Interviewer: The target is a DUF6892 domain-containing protein from Pseudomonadota, possibly one domain of it: MNDNLKLLVLGWLYLEDEMIKSQLDNIHAMGFQDLIYGDNKKYAWFACIPEVRERILAIEISDKQLARVDYLSGECCDTHSMIMPNWDGTGDEFDLESFEGIEKLTNLKCLELLQLEKVIDGHKLLEMQLTEINSCEGLSDAIVIELERRGVVFS

The starting antibody Fv, with heavy chain (HC) and light chain (LC) each numbered sequentially, is: VH: EVQLVESGGGLVKPGGSLRLSCAASGFHFRYKFMNWVRQAPGKGLEWVGRIYPGSNNPPTDYAAPVKGRFTISRDDSKNTLYLQMNSLKSEDTAVYYCTTDISIGSSGSIKQYWGQGTLVTVSS VL: QSVLTQPPSVSGAPGQRVTISCTGSSSNPVERYLIYWYQQLPGTAPKLIIYGNSNRPSGVPDRFSASKSGPSASLAITGLQAEDEADYYCQSGLTIFVTVPVFGTGTKVTVL

The two are predicted to dock like this:
């Protein structure tokens, strides 16, 4: 699974799955945000914390957990806030570059607020059971036309 | 167009109960954190509580002054947020707004929606 | 209980600059949270005008700006206009590490 896709998936599962929530809460409890705050800070104000990103991406997600993901949003994401505590929605640090692994989200219905300009494999969305794509940018016209023909609502 | 419409406000005596509704349209209510925010006449904004998205007993959080007296619920099939207010006090007199969380997407889009508010007056 | 402190009022003549401070407490230090700003025109719901300490949503004029330095956040309005007369609120952010959103005490801006 693409790393930035995995961060979105974990961000949603934080709300839906107690095992994922517990693992993310344990990472947060390690206090890595102090590497940005306080007197002995290691990282700049708007920096990602690599120690947090590495630990979050090491979380294993079962097929049963993946099946619970019906929604992905570029807005979410508690995993983004853990990695980059001062992330303000600008910049491209969390932009998707690939949909690798998205086919494992067998119940995915809705995409929202995603920048998709860098995605090289947008055709993978045609293999999904999507019903709606909202406020997403950068998907090719050919893919948008075919998704609309299949009944996917764009707004 | 996105709309949030509160209803159910009115005059109630201290110790009474009231249920507010917030009808949502124009966005995917099912996936959003929803909040209640109140404003006493001539006063500032005060967060009341929130309810998480999710299909199974979504978590709720409350401000200290209302905890134990107020209950937030949602009905995703009706796109409706509720606030059950019990043991009302004169201090609960306010305009009550329903709102979404601030949505900041990687696309650079930012969205937050507010209703027009409904007035609750607690007076003997 | 956590409180974000703002001056009760500020005033300026048309075309001038006004600033509004938002100061946290030891229990709610501003430097650890993203700060948001709202404008509330009389008789209306609040409108978000600044998010993430300093960013403007689309449609908000660039005469509105904000910054954060140490224990304090600040909203500035330059080129003050009559329609800027409103109440302004700061709010601490909505991350997983802040489970209770906190509004500032509010500031009335008067255009002389």

Designer: All structures and binding effects here are computed, and only experiments could confirm them.

Interviewer: What does the swap LC E31V, in CDR-L1, do?

Designer: It leaves predicted binding about the same, so it isn't kept. The glutamate only grazes target Y37 and W45. Valine settles against W45, a suitable partner for a nonpolar side chain, but HC S103 loses its packing with target E75.

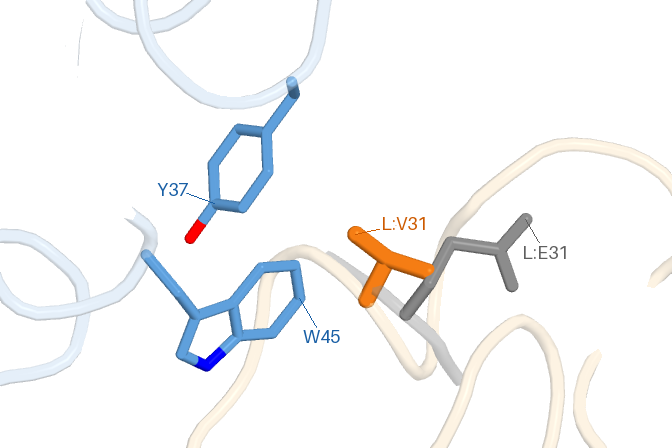
LC E31V beside target Y37 and W45, with the old side chain gray, the new one orange and the target blue. The close-ups each come from a single predicted structure, whose polar contacts are dashed; the discussion ignores those that don't recur across predictions.

Interviewer: What about HC K32R, in CDR-H1?

Designer: That candidate is far less likely to bind, by the model. The lysine hydrogen-bonds to target Y71 and forms salt bridges with target E75 and E112. With arginine, no reliable bound arrangement emerges. The charge is unchanged, so I suspect the broader guanidinium group doesn't fit where lysine's compact tip does.

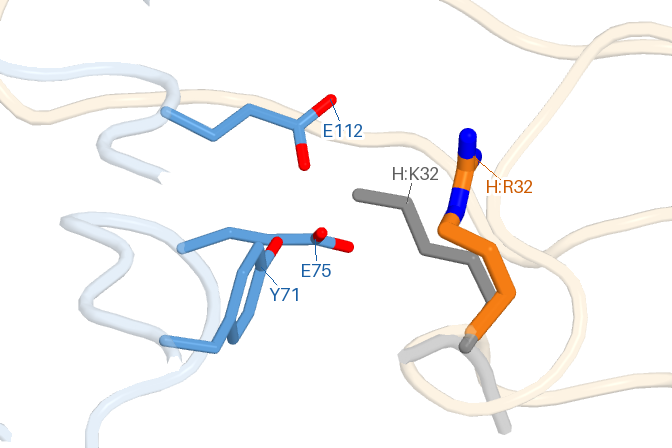
HC K32R with target Y71, E75 and E112.

Interviewer: And LC T99K, in CDR-L3?

Designer: It is predicted to improve binding, and this becomes the parent sequence. Neither residue keeps a contact with the target. Elsewhere, HC S55 gains a backbone hydrogen bond to target E16, and HC S107 pairs backbone to backbone with target L113. The effect seems indirect, and the contacts don't show how it arises.

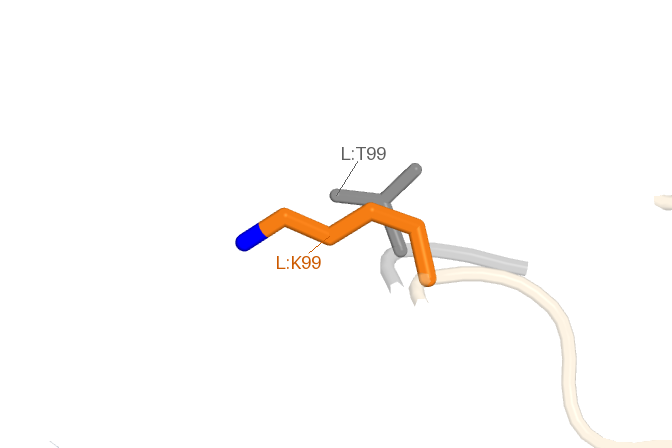
LC T99K, with no target residue near enough to draw.

Interviewer: How does HC Y31F fare, in CDR-H1?

Designer: Binding is predicted to be impaired, so tyrosine stays. Both rings rest against target W12 and Y71, but HC P53 loses contact with W12, and the HC S107 backbone bond to target L113 disappears. The only chemical difference is the hydroxyl, which may help position the ring and nearby loops.

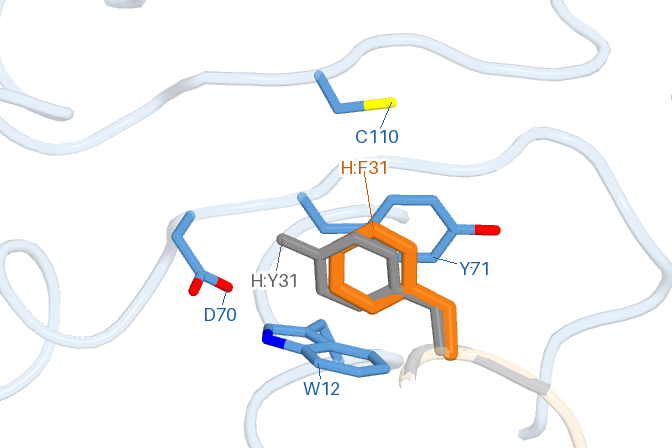
HC Y31F amid target W12, D70, Y71 and C110.

Interviewer: Suppose HC S107T, in CDR-H3, comes with LC F97M, in CDR-L3?

Designer: The pair is less likely to bind, by the model, and is dropped. Threonine still lies against target L113, L114 and E137 and adds Q115, but it lacks serine's hydrogen bonds to the backbone of target L113 and S135. Its branching may hinder that fit. Methionine touches target H28 as phenylalanine does, though either swap could be responsible.

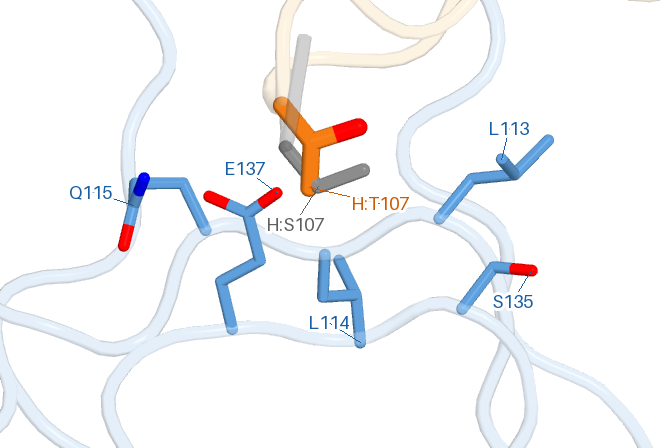
HC S107T with target L113, L114, Q115, S135 and E137.

Interviewer: What happens with HC I104N and HC S106N, both in CDR-H3?

Designer: Together they are predicted to impair binding, and neither is kept. In the parent sequence, I104 pairs with the backbone of target C76, and S106 with that of target G74 and L113. Those bonds vanish, leaving N104 loosely placed and N106 bonded to the backbone of target F94. HC K32 and S103 also lose hydrogen bonds, to target Y71 and E75, which suggests the loop sits differently.

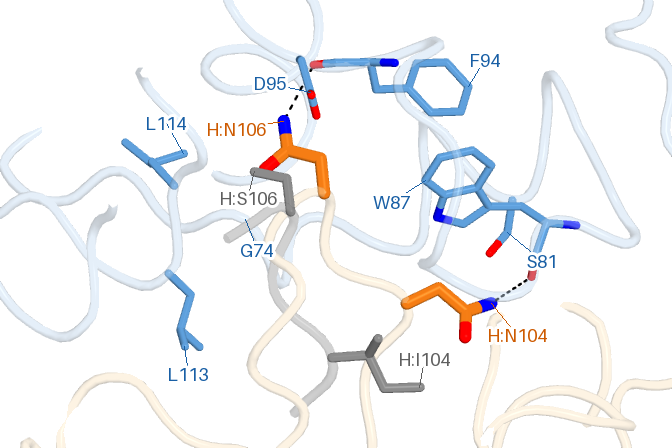
HC I104N and S106N near target G74, S81, W87, F94 and L113.

Interviewer: How about HC H28L, in CDR-H1, with LC P29I, in CDR-L1?

Designer: This candidate is far more likely to bind, by the model, and becomes the parent sequence. Histidine's hydrogen bonds to target E132 and N134 give way to leucine lying against target E112 and N134. LC 29 has no lasting target contact either way. HC Y31 now reaches target C110, while LC L34 meets target N86 and LC K68 meets target W45. Snugger packing may outweigh the lost bonds, but this candidate alone can't separate the swaps.

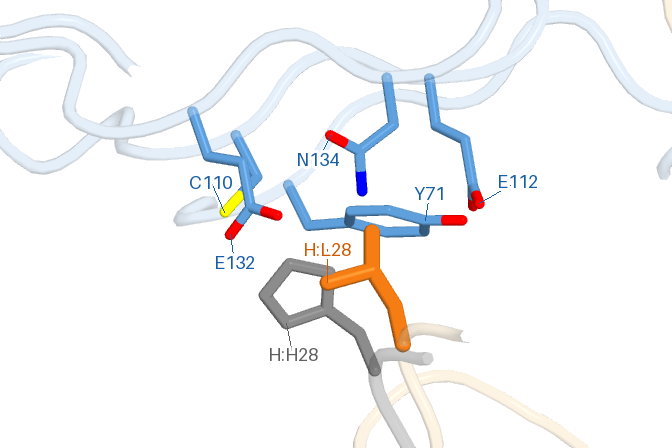
HC H28L with target Y71, C110, E112, E132 and N134.

Interviewer: What comes of combining HC F33V, HC P53W, LC R32F and LC I96K?

Designer: Predicted binding hardly moves, so the parent sequence stands. In CDR-H2, the large W53 covers target W12, L15 and E16, where proline touches just W12. However, V33 gives up target L15, F32 loses arginine's contacts with target D34 and Y37, and K96 trades target H28 and M82 for S81. HC R30 also switches its salt bridge from target D70 to E16. Gains and losses may cancel.

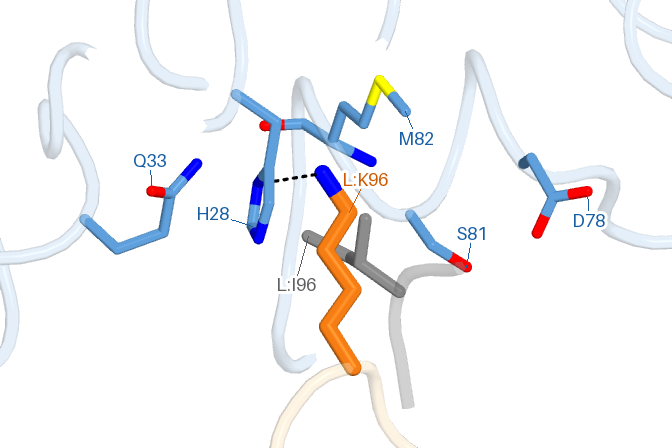
LC I96K near target H28, Q33, D78, S81 and M82.

Interviewer: And LC V98I, in CDR-L3?

Designer: The candidate is about as likely to bind as before, by the model, and valine stays. Neither side chain holds on to the target, so the extra carbon apparently has little to do.

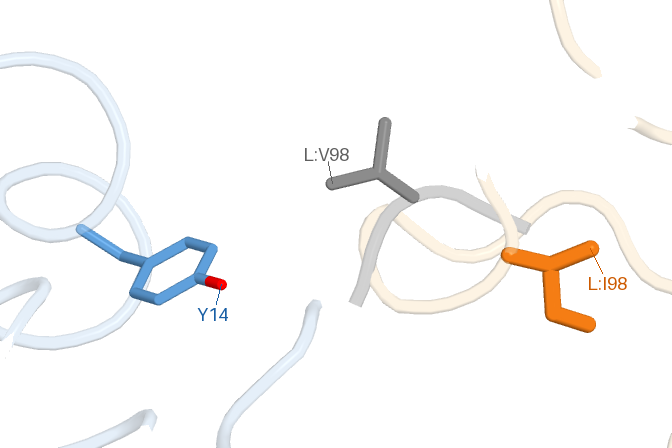
LC V98I with target Y14.

Interviewer: What if HC L28H restores the histidine?

Designer: That is predicted to impair binding greatly, so leucine stays. The hydrogen bonds to target E132 and N134 return, but packing is lost between HC Y31 and target D70, HC K111 and target L113, and LC L34 and target N86. Since LC I29 is still present, this isolates leucine's value. Perhaps histidine's bonds don't repay the cost of shedding water, or leucine lets its neighbors seat better.

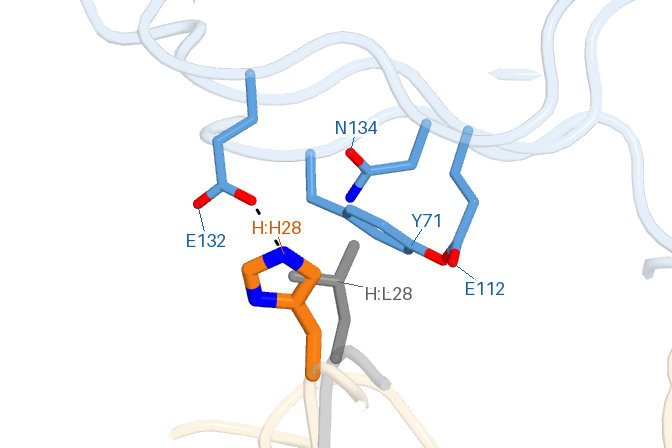
HC L28H with target Y71, E112, E132 and N134.

Interviewer: What does HC Y31S do?

Designer: It makes the candidate much less likely to bind, by the model, and is set aside. Tyrosine nestles among target W12, D70, Y71 and C110, whereas serine yields no dependable model of the complex. Serine has a hydroxyl but can't fill that space. Taken with the phenylalanine result, this suggests the site prefers both the ring and its polar tip.

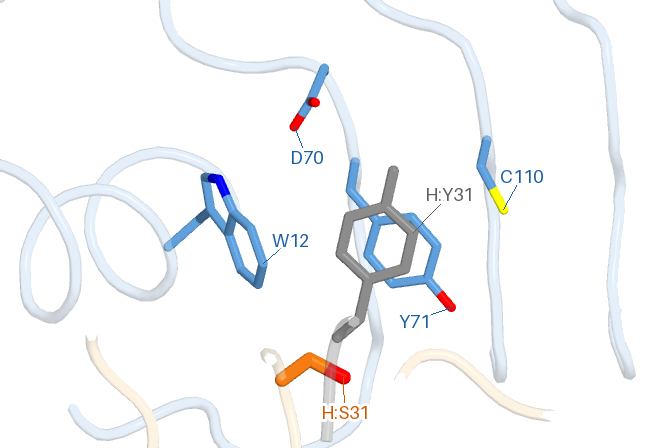
HC Y31S amid target W12, D70, Y71 and C110.

Interviewer: How do HC G54D, HC I104A, HC G105N and LC F97L work together?

Designer: The combination is predicted to impair binding and isn't carried forward. D54, in CDR-H2, puts a negative charge near target E16, which probably repels it. A104 keeps the backbone bond to target C76 but loses contact with G89. N105 bonds to the backbone of target L113, while HC S106 loses its bonds to target G74 and L113 and finds D95. L97 only brushes target H28, where phenylalanine lies against H28 and M82. No single swap can be blamed.

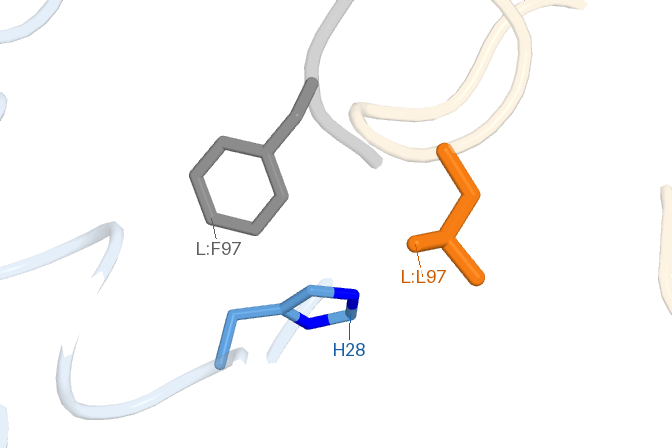
LC F97L beside target H28, with the old binder overlaid on the new pose.

Interviewer: What about HC Y52N and HC I110Y, in CDR-H2 and CDR-H3, with LC L94G and LC P101S, in CDR-L3?

Designer: This set is predicted to improve binding, and all of it enters the parent sequence. N52 has much less contact with target L15 than tyrosine does, and the other positions have no persistent target contact before or after. HC K111 gains a salt bridge with target E112 and a hydrogen bond to N134, although HC S107 lets go of target L113 and HC L28 of E112. The swaps may reposition CDR-H3, but none earns individual credit.

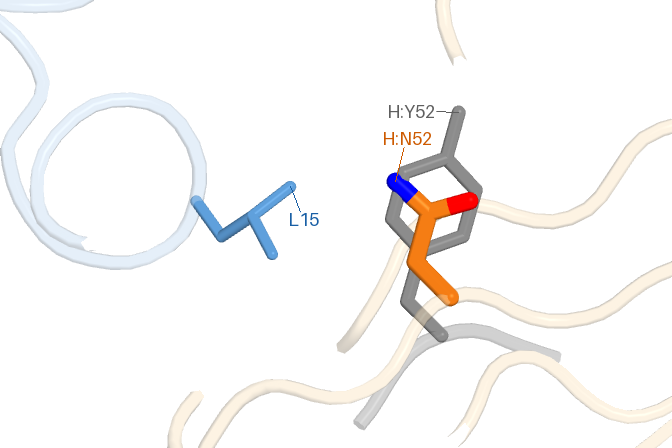
HC Y52N beside target L15.

Interviewer: And HC Y31F on this background, along with LC R32Y in CDR-L1?

Designer: By the model, that candidate is less likely to bind, so both are dropped. F31 preserves the ring's contacts but can't make the hydrogen bond that tyrosine now forms with target D70. Y32 stays against target Y37, but replaces arginine's salt bridge to target D34 with a hydrogen bond. Either loss could matter.

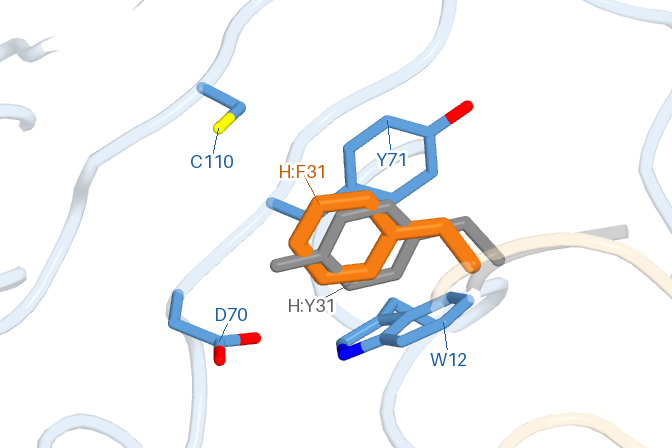
HC Y31F surrounded by target W12, D70, Y71 and C110.

Interviewer: What happens when LC R32M is paired with LC F97S?

Designer: Impaired binding is the prediction, and the parent sequence is unchanged. Methionine keeps the contact with target Y37 but has no charge to offer D34. Serine is too small to replace phenylalanine's ring against target H28 and M82. HC K111 also loses its bond to target N134. The contributions can't be separated.

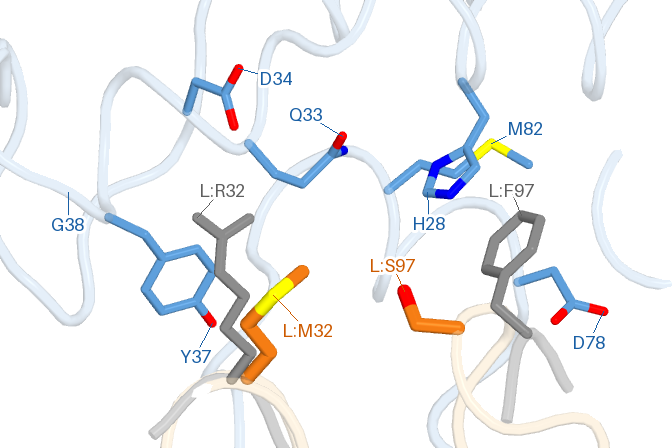
LC R32M and F97S with target H28, D34, Y37 and M82.

Interviewer: How does HC N52M fare?

Designer: It is less likely to bind, by the model, so asparagine stays. Both side chains merely skim target L15, and HC K111 again loses its hydrogen bond to target N134. Local contacts don't explain the result, though an effect on loop arrangement is plausible.

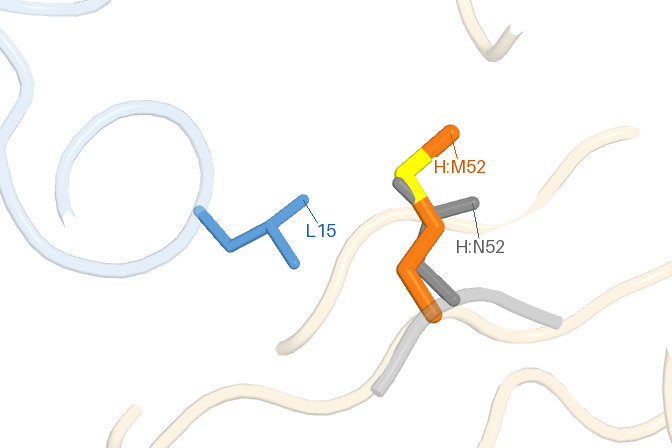
HC N52M next to target L15.

Interviewer: And LC L34R, in CDR-L1?

Designer: Predicted binding is essentially unchanged, and the swap isn't adopted. Leucine sits loosely by target N86 and W87, while arginine hydrogen-bonds to the backbone of target P85 and W87. Those bonds may only offset the cost of restraining a long, well-hydrated side chain.

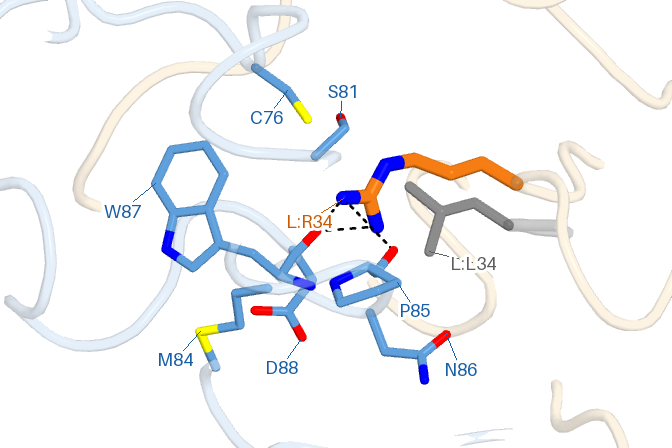
LC L34R near target P85, N86, W87 and D88.

Interviewer: Which design comes out best overall?

Designer: The one with HC H28L, Y52N and I110Y, plus LC P29I, L94G, T99K and P101S. By the model, it is far more likely to bind than the start, and its interface is predicted with confidence. Its sequence is: VH: EVQLVESGGGLVKPGGSLRLSCAASGFLFRYKFMNWVRQAPGKGLEWVGRINPGSNNPPTDYAAPVKGRFTISRDDSKNTLYLQMNSLKSEDTAVYYCTTDISIGSSGSYKQYWGQGTLVTVSS VL: QSVLTQPPSVSGAPGQRVTISCTGSSSNIVERYLIYWYQQLPGTAPKLIIYGNSNRPSGVPDRFSASKSGPSASLAITGLQAEDEADYYCQSGGTIFVKVSVFGTGTKVTVL

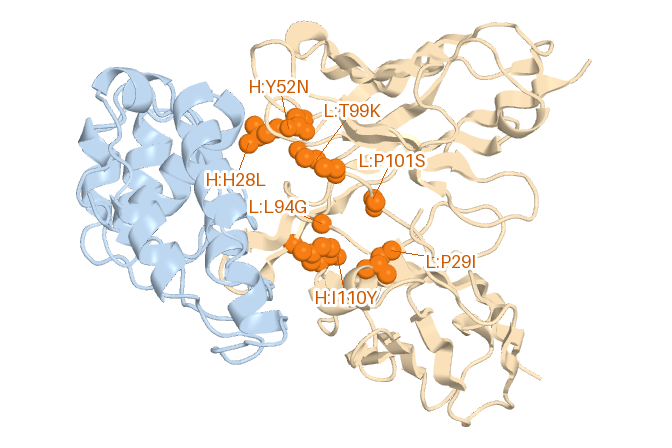
The whole final complex, with the target pale blue, the binder pale orange and side chains that differ from the start as orange spheres.

Interviewer: So what does this target want from a binder?

Designer: The predictions most clearly favor three CDR-H1 residues: leucine at HC 28, finally resting against target E132; tyrosine at HC 31, against target W12 and Y71 with a hydrogen bond to D70; and lysine at HC 32, between target E75 and E112. Avoid histidine, phenylalanine or serine, and arginine at those respective positions.

In CDR-H3, they favor keeping HC I104 and the small S106 paired with the target's backbone, serine at HC 107, and HC K111 reaching target E112 and N134. In CDR-H2, asparagine is preferred to methionine at HC 52, and an acid near target E16 looks unhelpful.

On the light chain, they lean toward a positive LC R32 at target D34 and an aromatic LC F97 against target H28 and M82, though that evidence comes from combined swaps. Positions away from the target, such as LC K99, can also help predicted binding, while extra hydrogen bonds alone are no guarantee of it.